A surface built from a helix, an exposed strand edge and a loop poses a mixed chemical problem. Backbone groups need hydrogen-bond partners, nonpolar patches need cover, and the acidic and basic side chains among them are costly to bury without a complement. The target here, a bacterial PTS EIIB type-2 domain-containing protein, presents such a surface to a nanobody.

Target sequence: MAKKRVLFVCATGIATSTVVEEKVCEYLREEGIDFDADQRNLGSVPSIADDFDLIVATTQIPFEVKEPVVSGLPFLTGFGAEEALQKIKTVLAD

Starting nanobody: DVQLVESGGGLVQPGGSLRLSCAASGFTFSGFYVGWFRQAPGKEREFIGAINPYGDMRYYEVSEKGRFTISRDNSKNTLYLQMNSLRPEDTAVYYCAADQLLLGHLLPLYWGQGTLVTVSS

In silico complex, binder last:
């Protein structure tokens, strides 16, 4: 089975919290989903997005991507996090 | 004692590739975030990226448009940096670093001595 690839996108560098990445990655490990993940800034996305199965973004992506995009903001606000995790699981289940 | 020893640096032409290694000893490598910094002559040290203890989540600060890839092998206590499409501005001393917290803004707990990468014709 192919390992799933998740891309976390932020507007700026890594100075922001790792909360989104930690919560999602912990969930995926608990669910037994085999995955790898990268966090990259928005400027890197066009060159690498096609290598991923899912994008989780905390900023708007102002261009088209082929990959599913799920908002990461629920993990920062605390509202809607369970629904966001279910969307992520559904996308990665194929 | 804790040691982080970088290797793989050298002279490379623009457009070339290098793979840096960092061998770790003296601490529980698999419990630490590990990552790479670089310092070009006359510039401040710059965070490149890091990889979590599990090895399944990578963080990249430098906007190099996906040219660099960080990986680790916990069975060999080794951190790697694959650098492709190298440019003269990538010339720097490259340092590996380790901390129990994600690297970037905080001073890392452990540092290596560095390996020089020179990108020139």
């Amino acid at each position: 089975m192919a390992k799933k690839r998740v891309l976390f996108v932020c507007a700026t560098g890594i100075a922001t919290s790792t909360v989104v990445e930690e919560k999602v990655c912990e969930y995926l490990r608990e669910e037994g989903i085999d995955f790898d993940a990268d966090q990259r800034n928005l400027g890197s996305v066009p060159s690498i997005a096609d290598d991923f199965d899912l994008i989780v973004a905390t900023t708007q992506i102002p261009f088209e991507v082929k990959e599913p995009v799920v908002s990461g903001l629920p993990f920062l606000t605390g509202f809607g996090a369970e629904e966001a995790l279910q969307k992520i699981k559904t996308v990665l289940a194929d | 004692d804790v040691q982080l020893v970088e290797s793989g640096g050298g002279l490379v032409q623009p457009g070339g590739s290098l793979r840096l290694s960092c061998a770790a000893s003296g601490f529980t490598f698999s419990g630490f975030y590990v990552g790479w910094f670089r310092q070009a002559p006359g510039k401040e040290r710059e965070f490149i990226g890091a990889i979590n203890p599990y090895g399944d989540m990578r963080y990249y600060e430098v906007s190099e448009k996906g040219r660099f890839t960080i990986s680790r092998d916990n069975s060999k206590n080794t951190l790697y940096l694959q650098m492709n499409s190298l440019r003269p501005e990538d010339t720097a001393v490259y340092y590996c670093a380790a901390d129990q917290l994600l690297l970037g803004h905080l001073l890392p707990l452990y540092w290596g001595q560095g390996t020089l990468v020179t990108v020139s014709s």

All structures and outcomes here are computed, with no affinity measured. Residues are numbered sequentially along each chain, without an antibody numbering scheme.

In the starting model, binder residues D56, R58 and Y60, running from CDR2 into the framework, pair their backbones with the target strand at A37 and Q39. The binder's M57 and Y59 lie between that strand and the neighboring helix, while its CDR3 reaches target A15 and T18. Each trial mutates the parent, meaning the best design so far, and is judged against it.

## Trial 1: Y54Q and G55H

The CDR2 mutations Y54Q and G55H leave predicted affinity essentially unchanged. Glutamine rests against target R29 as the tyrosine does, and histidine, like the glycine, only grazes target D36. The pair is tolerated, although the separate effects are unknown. The starting design remains the parent.

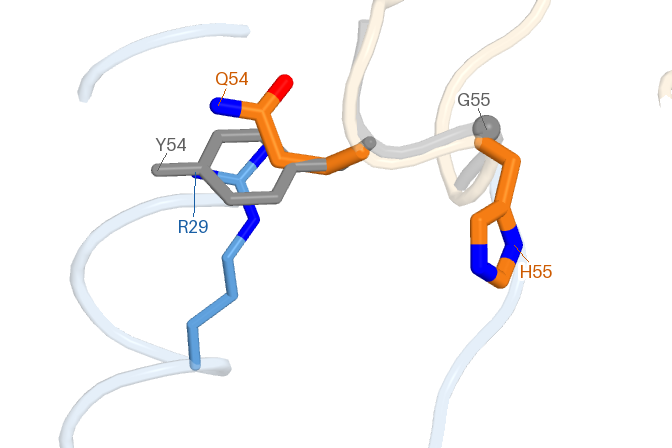
Y54Q and G55H beside target R29, with old side chains in gray, new ones in orange and target residues in blue. Throughout, dashed lines are the polar contacts of just the one model drawn; the description keeps to bonds found in a majority of the models.

## Trial 2: M57K

With M57K, predicted affinity falls sharply. The parent's methionine nestles among target F8, E21, C25, A37, D38 and Q39, whereas the lysine variant cannot be placed reliably. Lysine has similar reach, so the likely difficulty is bringing a charge into a partly nonpolar niche.

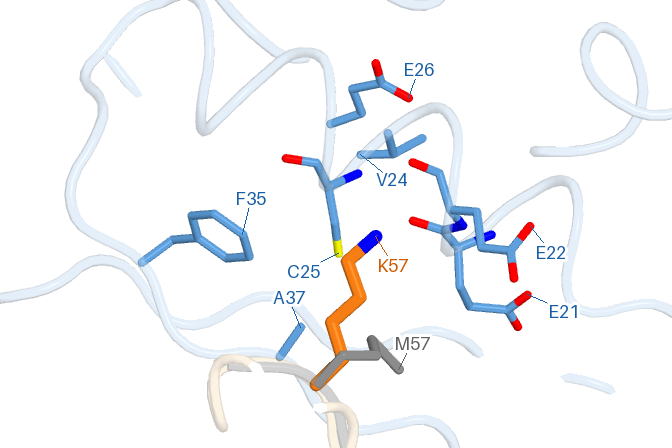
M57K overlaid on the parent's pose, near target E21, C25, F35 and A37.

## Trial 3: Y59W

Y59W underperforms in silico by a wide margin. This CDR2 tyrosine lies against target I14, T18, E21 and Q39, and no dependable binding mode emerges with tryptophan. The larger ring may fit poorly between helix and strand.

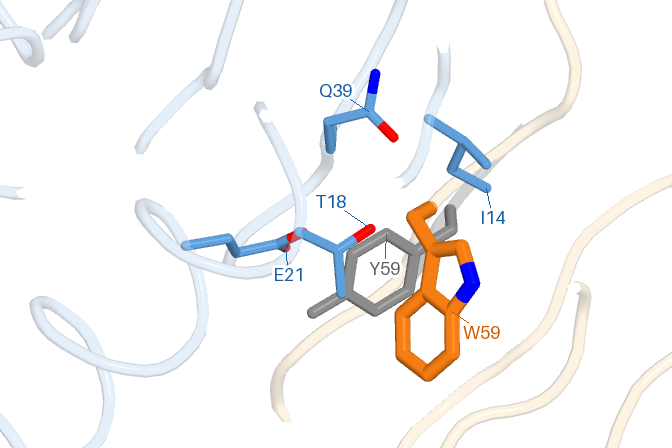
Y59W among target I14, T18, E21 and Q39.

## Trial 4: L106Q

Predicted affinity increases with L106Q, in CDR3. Neither leucine nor glutamine holds a consistent contact with the target at this stage, so the contacts do not explain the gain. An effect on the loop's shape or solvation is possible. L106Q is carried forward.

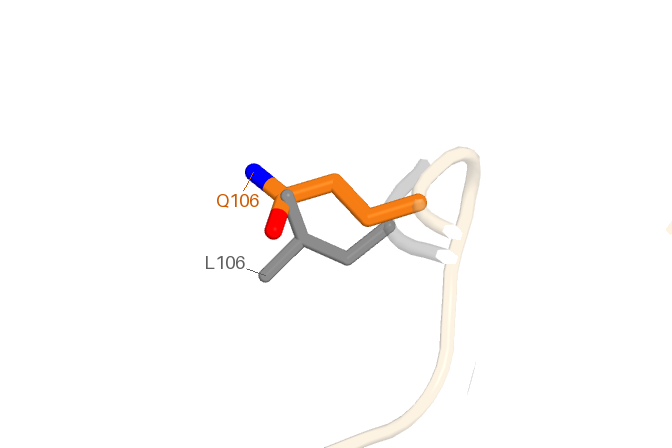
L106Q, with no target residue near enough to be drawn.

## Trial 5: Y54S

Y54S brings a large decrease in predicted affinity. The ring that leans on target R29 is removed, and the variant has no well-defined placement. Since glutamine keeps that contact in trial 1, serine may simply be too short.

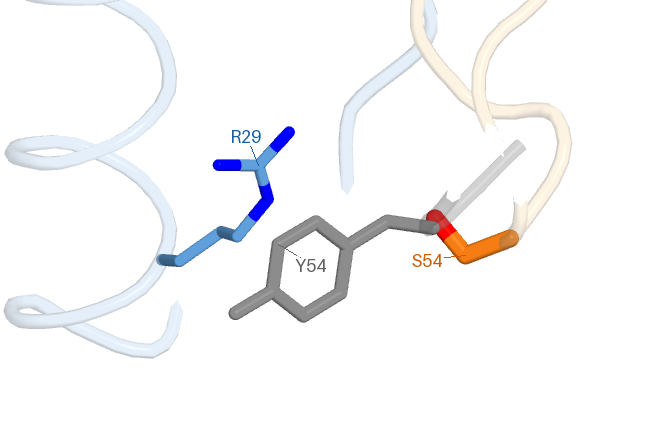
Y54S beside target R29.

## Trial 6: L102E

The CDR3 mutation L102E strongly underperforms in silico. Leucine covers target T18 in the parent, but with glutamate the modelled complex becomes uncertain. Trading a nonpolar contact for a carboxylate near target E22 is a plausible cause.

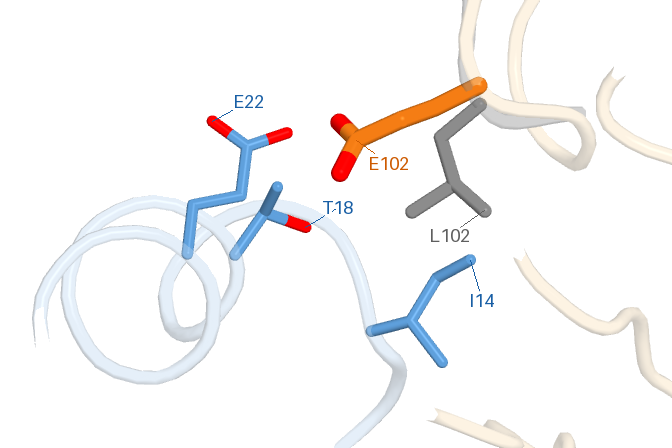
L102E near target I14, T18 and E22.

## Trial 7: G55N

With G55N, predicted affinity falls steeply. Glycine only brushes target D36, and the variant yields no trustworthy pose to compare. Glycine permits unusual turn geometry, but histidine is tolerated here alongside Y54Q, so a strict need for glycine cannot be the whole explanation.

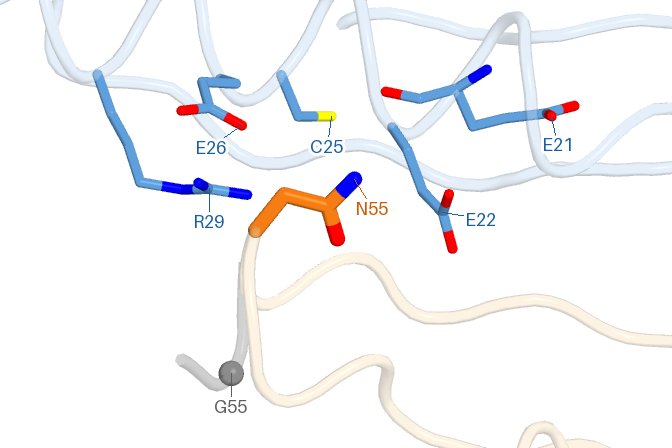
G55N overlaid on the parent's pose, near target C25, E26 and R29.

## Trial 8: L102I

L102I decreases predicted affinity greatly. Leucine's contact with target T18 gives way to an unresolved binding mode, although isoleucine has the same size and is also nonpolar. Together with L102E, this suggests that shape matters here as well as hydrophobicity, at least in this parent.

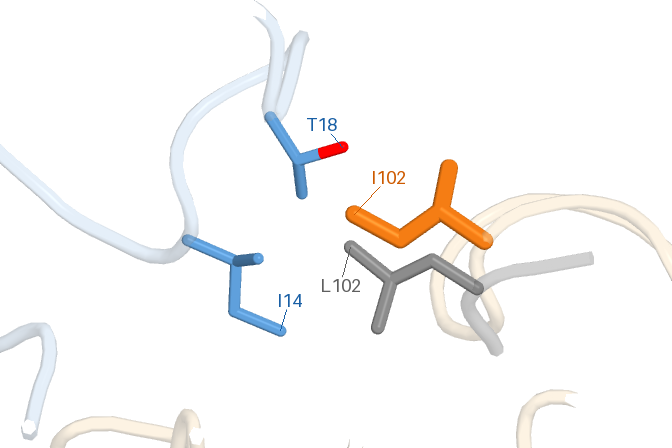
L102I beside target I14 and T18.

## Trial 9: M57V and Y59H

Combined, M57V and Y59H underperform heavily in silico. In the parent, methionine fills the niche by target F8 and C25, and tyrosine meets target T18, E21 and Q39. The double mutant finds no convincing position. Both replacements are smaller and could leave gaps, but this trial cannot divide the loss between them.

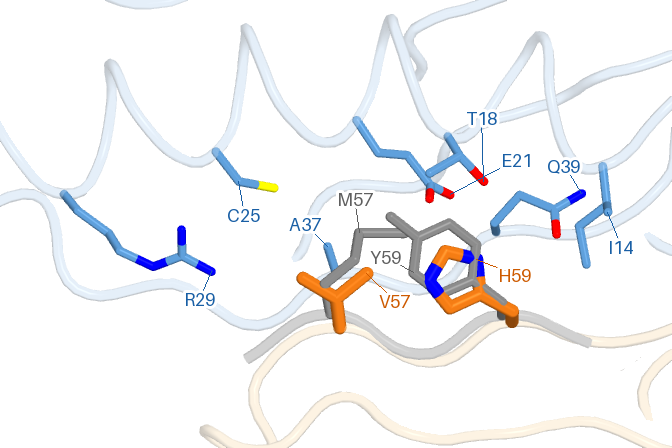
M57V and Y59H with target T18, E21, C25, A37 and Q39.

## Trial 10: L102E and Q106R

When L102E is paired with Q106R, predicted affinity decreases. Binder residue 102 gives up its contact with target T18 and sets a negative charge near target E22, which is probably repulsive. Binder Y60 also loses touch with target D38, while residue 106 has no persistent partner before or after. The loss is milder than with L102E alone, so arginine may partly compensate, but neither mutation is kept.

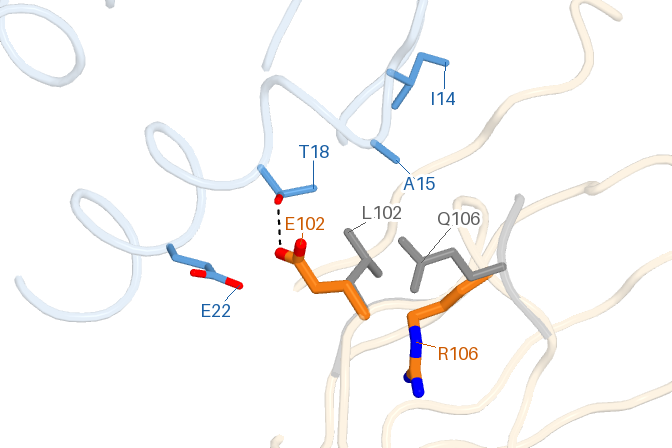
L102E and Q106R with target I14, A15, T18 and E22.

## Trial 11: R58N

R58N, in CDR2, causes a steep fall in predicted affinity. The parent's arginine forms salt bridges with target D36 and D38, despite the nearby positive charge of target R5, and its backbone pairs with target A37 and Q39. The variant cannot be positioned with confidence, perhaps because asparagine lacks both the charge and the reach.

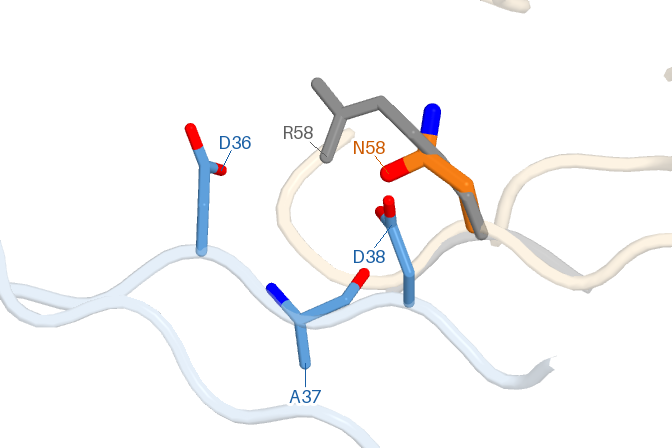
R58N overlaid on the parent's pose, beside target D36, A37 and D38.

## Trial 12: R58I

R58I underperforms the parent severely in silico. The salt bridges to target D36 and D38 are no longer possible, and no reliable complex results. Isoleucine generally suits strands, but that preference apparently cannot replace charge pairing.

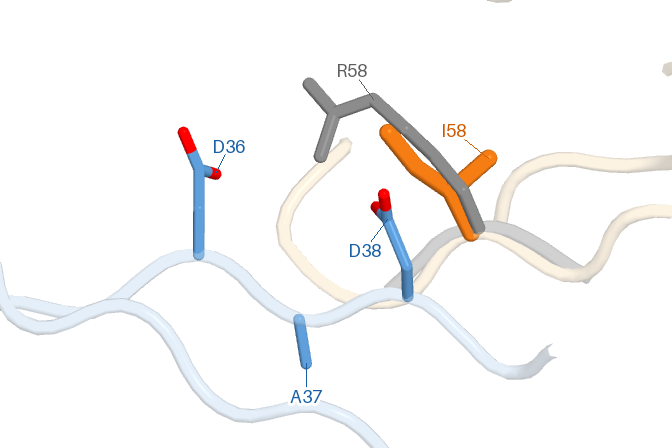
R58I superimposed on the parent's pose, with target D36, A37 and D38.

## Trial 13: R58Y

Predicted affinity decreases sharply with R58Y. Tyrosine offers bulk and a hydroxyl to target D36 and D38, yet the binding mode is left undefined. An amide, an aliphatic group and an aromatic ring all fare poorly here, which points to arginine's long, positively charged side chain as the useful feature.

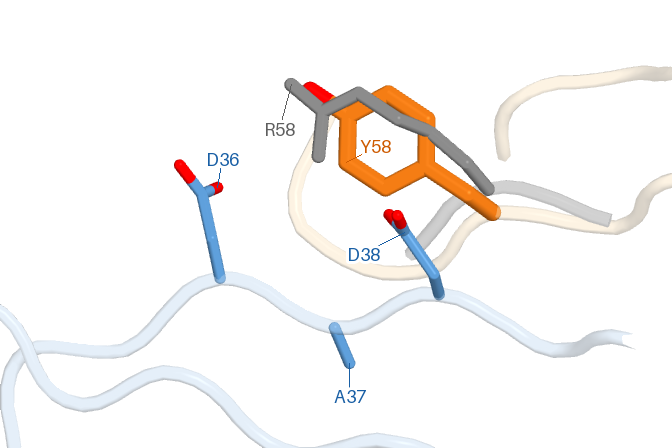
R58Y laid onto the parent's pose, next to target D36, A37 and D38.

## Trial 14: D99L and H105R

With the CDR3 mutations D99L and H105R, predicted affinity rises. Histidine 105 has no lasting target contact in this parent, whereas arginine hydrogen-bonds to target T16. Binder residue 99 makes no consistent contact in either form.

The interface also shifts elsewhere. Binder Y33 settles against target T18, and binder F47 against target A15 and T16. In exchange, binder L102 leaves target T18, binder R58 packs less closely with target D38, and binder E64 loses its salt bridge to target R40. The gain may reflect this wider rearrangement and cannot be assigned to either mutation alone. Both join L106Q in the parent.

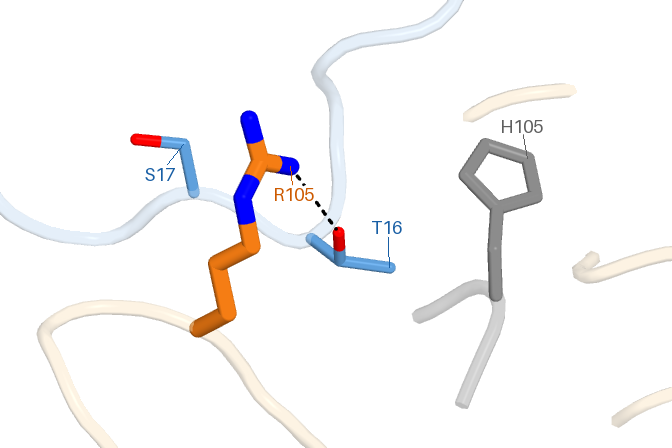
H105R beside target T16 and S17, with the old binder overlaid on the new pose.

## Trial 15: Y54F

Y54F underperforms in silico. Phenylalanine still lies against target R29, but hydrogen bonds disappear elsewhere, between binder R58 and the backbone of target A37 and between binder G104 and target T18. Taken with the glutamine and serine variants, this suggests that position 54 benefits from both reach and a polar tip, although the contacts show no direct role for the hydroxyl.

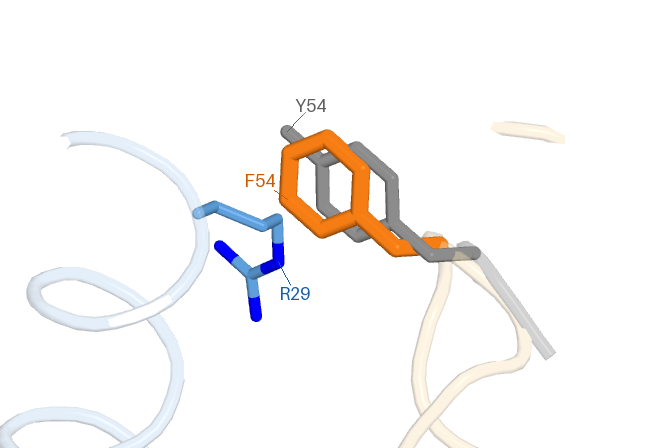
Y54F beside target R29.

## Trial 16: Y59H

With Y59H alone, predicted affinity falls far below the parent's. Histidine retains tyrosine's contacts with target T18, E21 and Q39, and even adds a hydrogen bond to Q39. However, binder M57 loses its packing against target F8, D38 and Q39. The new bond apparently does not repay the disturbance to a neighbor. With tryptophan also disfavored, tyrosine seems closely matched to this space.

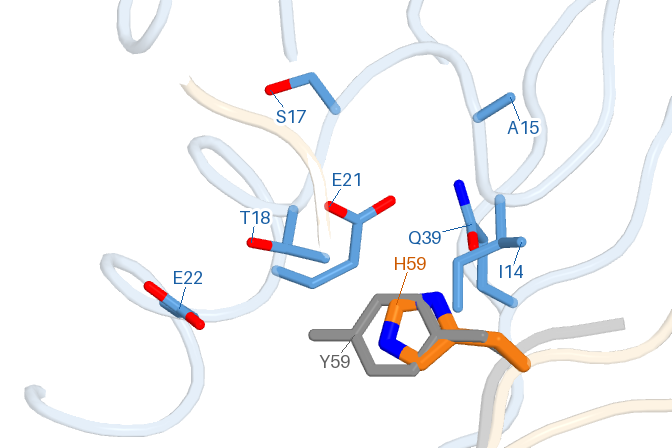
Y59H among target residues including T18, E21 and Q39.

## Trial 17: L101I

The CDR3 mutation L101I outperforms the parent in silico. Leucine sits against target T18, while isoleucine only skims target T18 and E22. Lighter contact does not account for the gain, though branching nearer the backbone might favor a useful loop shape. L101I is carried forward.

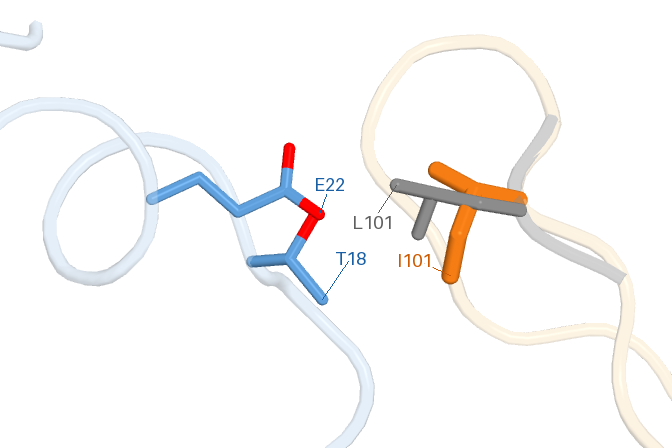
L101I near target T18 and E22.

## Trial 18: D56L

Predicted affinity decreases with D56L, in CDR2. Leucine preserves the backbone hydrogen bond to target A37 but loses aspartate's salt bridge to target R29 and its contact with target F35. A hydrogen bond from the backbone of binder Y60 to target Q39 also goes. The carboxylate therefore seems to add something that strand pairing alone does not supply.

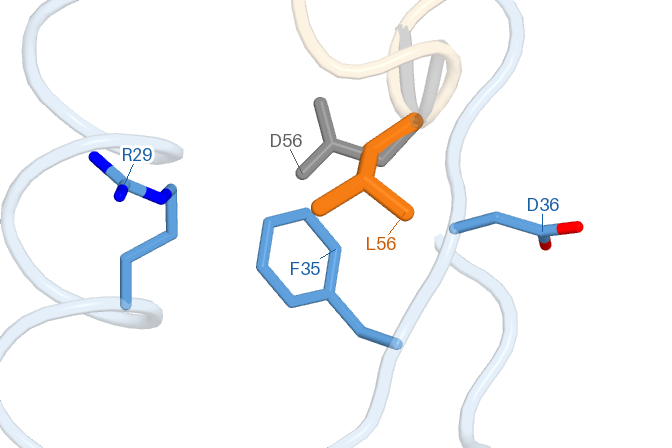
D56L with target R29, F35 and D36.

## Trial 19: G55Y

G55Y underperforms in silico by a large margin. Glycine makes only glancing contact with target D36, and the tyrosine variant has no credible placement. Crowding against the target helix or strain in the binder's turn is possible, but neither readily explains why histidine is tolerated in trial 1, unless the accompanying Y54Q or the earlier parent helps.

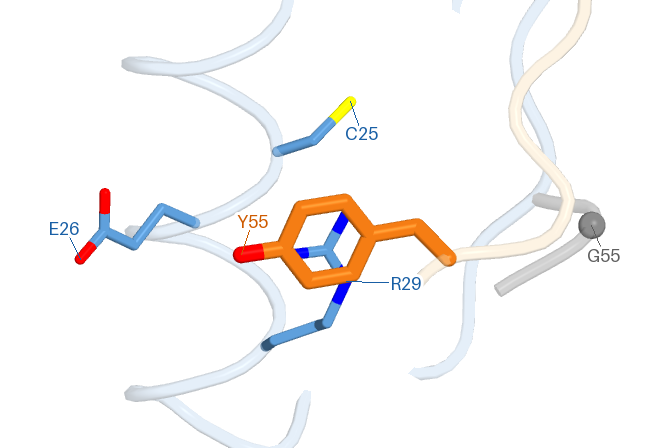
G55Y overlaid on the parent's pose, near target C25, E26 and R29.

## What the target asks of a binder

The best design overall comes from trial 17 and carries D99L, L101I, H105R and L106Q, all in CDR3. It far outperforms the starting design in silico, and its interface is predicted with moderate confidence.

Final nanobody: DVQLVESGGGLVQPGGSLRLSCAASGFTFSGFYVGWFRQAPGKEREFIGAINPYGDMRYYEVSEKGRFTISRDNSKNTLYLQMNSLRPEDTAVYYCAALQILLGRQLPLYWGQGTLVTVSS

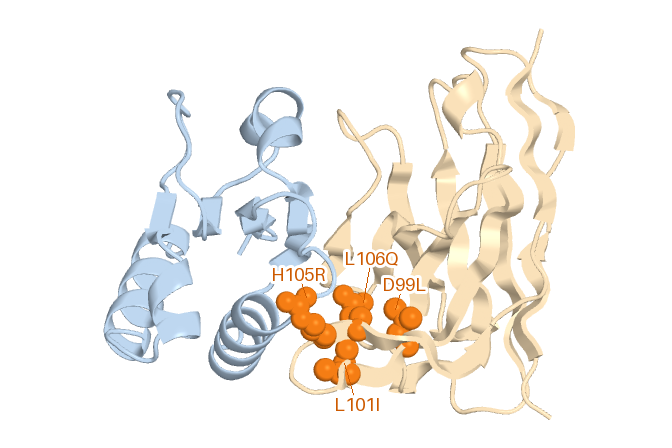
The final complex, with the target in pale blue, the binder in pale orange and side chains that differ from the start as orange spheres.

The predictions favor a binder that pairs its backbone with target A37 and Q39, through positions 56, 58 and 60, and matches the surrounding side chains closely. That means an acidic D56 opposite target R29 and a basic R58 opposite target D36 and D38. It also means a flexible, uncharged M57 in the niche by target F8 and C25, and tyrosine at 59 against target T18, E21 and Q39. Binder position 54 appears to prefer a polar-tipped side chain long enough to reach target R29, and glycine is the safest choice at 55.

The predicted gains come from CDR3, often at residues with little direct contact when they are mutated. In the final model, binder G104 and Q106 hydrogen-bond along target A15, T16 and T18, although Q106 has no such contacts when first introduced. Binder Y33 supports them at target T18 and E22, and the framework's F47 and E61 meet the target loop around A15. The predictions favor I101 and Q106, with L99 and R105 supported only as a pair. Leucine remains the best-supported residue at 102, even though its direct contact is gone by the end.

The models disfavor removing the charge at binder position 56 or 58, adding one at 57, resizing the ring at 59, or placing an acid near target E22. Even conservative exchanges such as Y54F and L102I lower predicted affinity, so chemical similarity alone is a poor guide on this surface.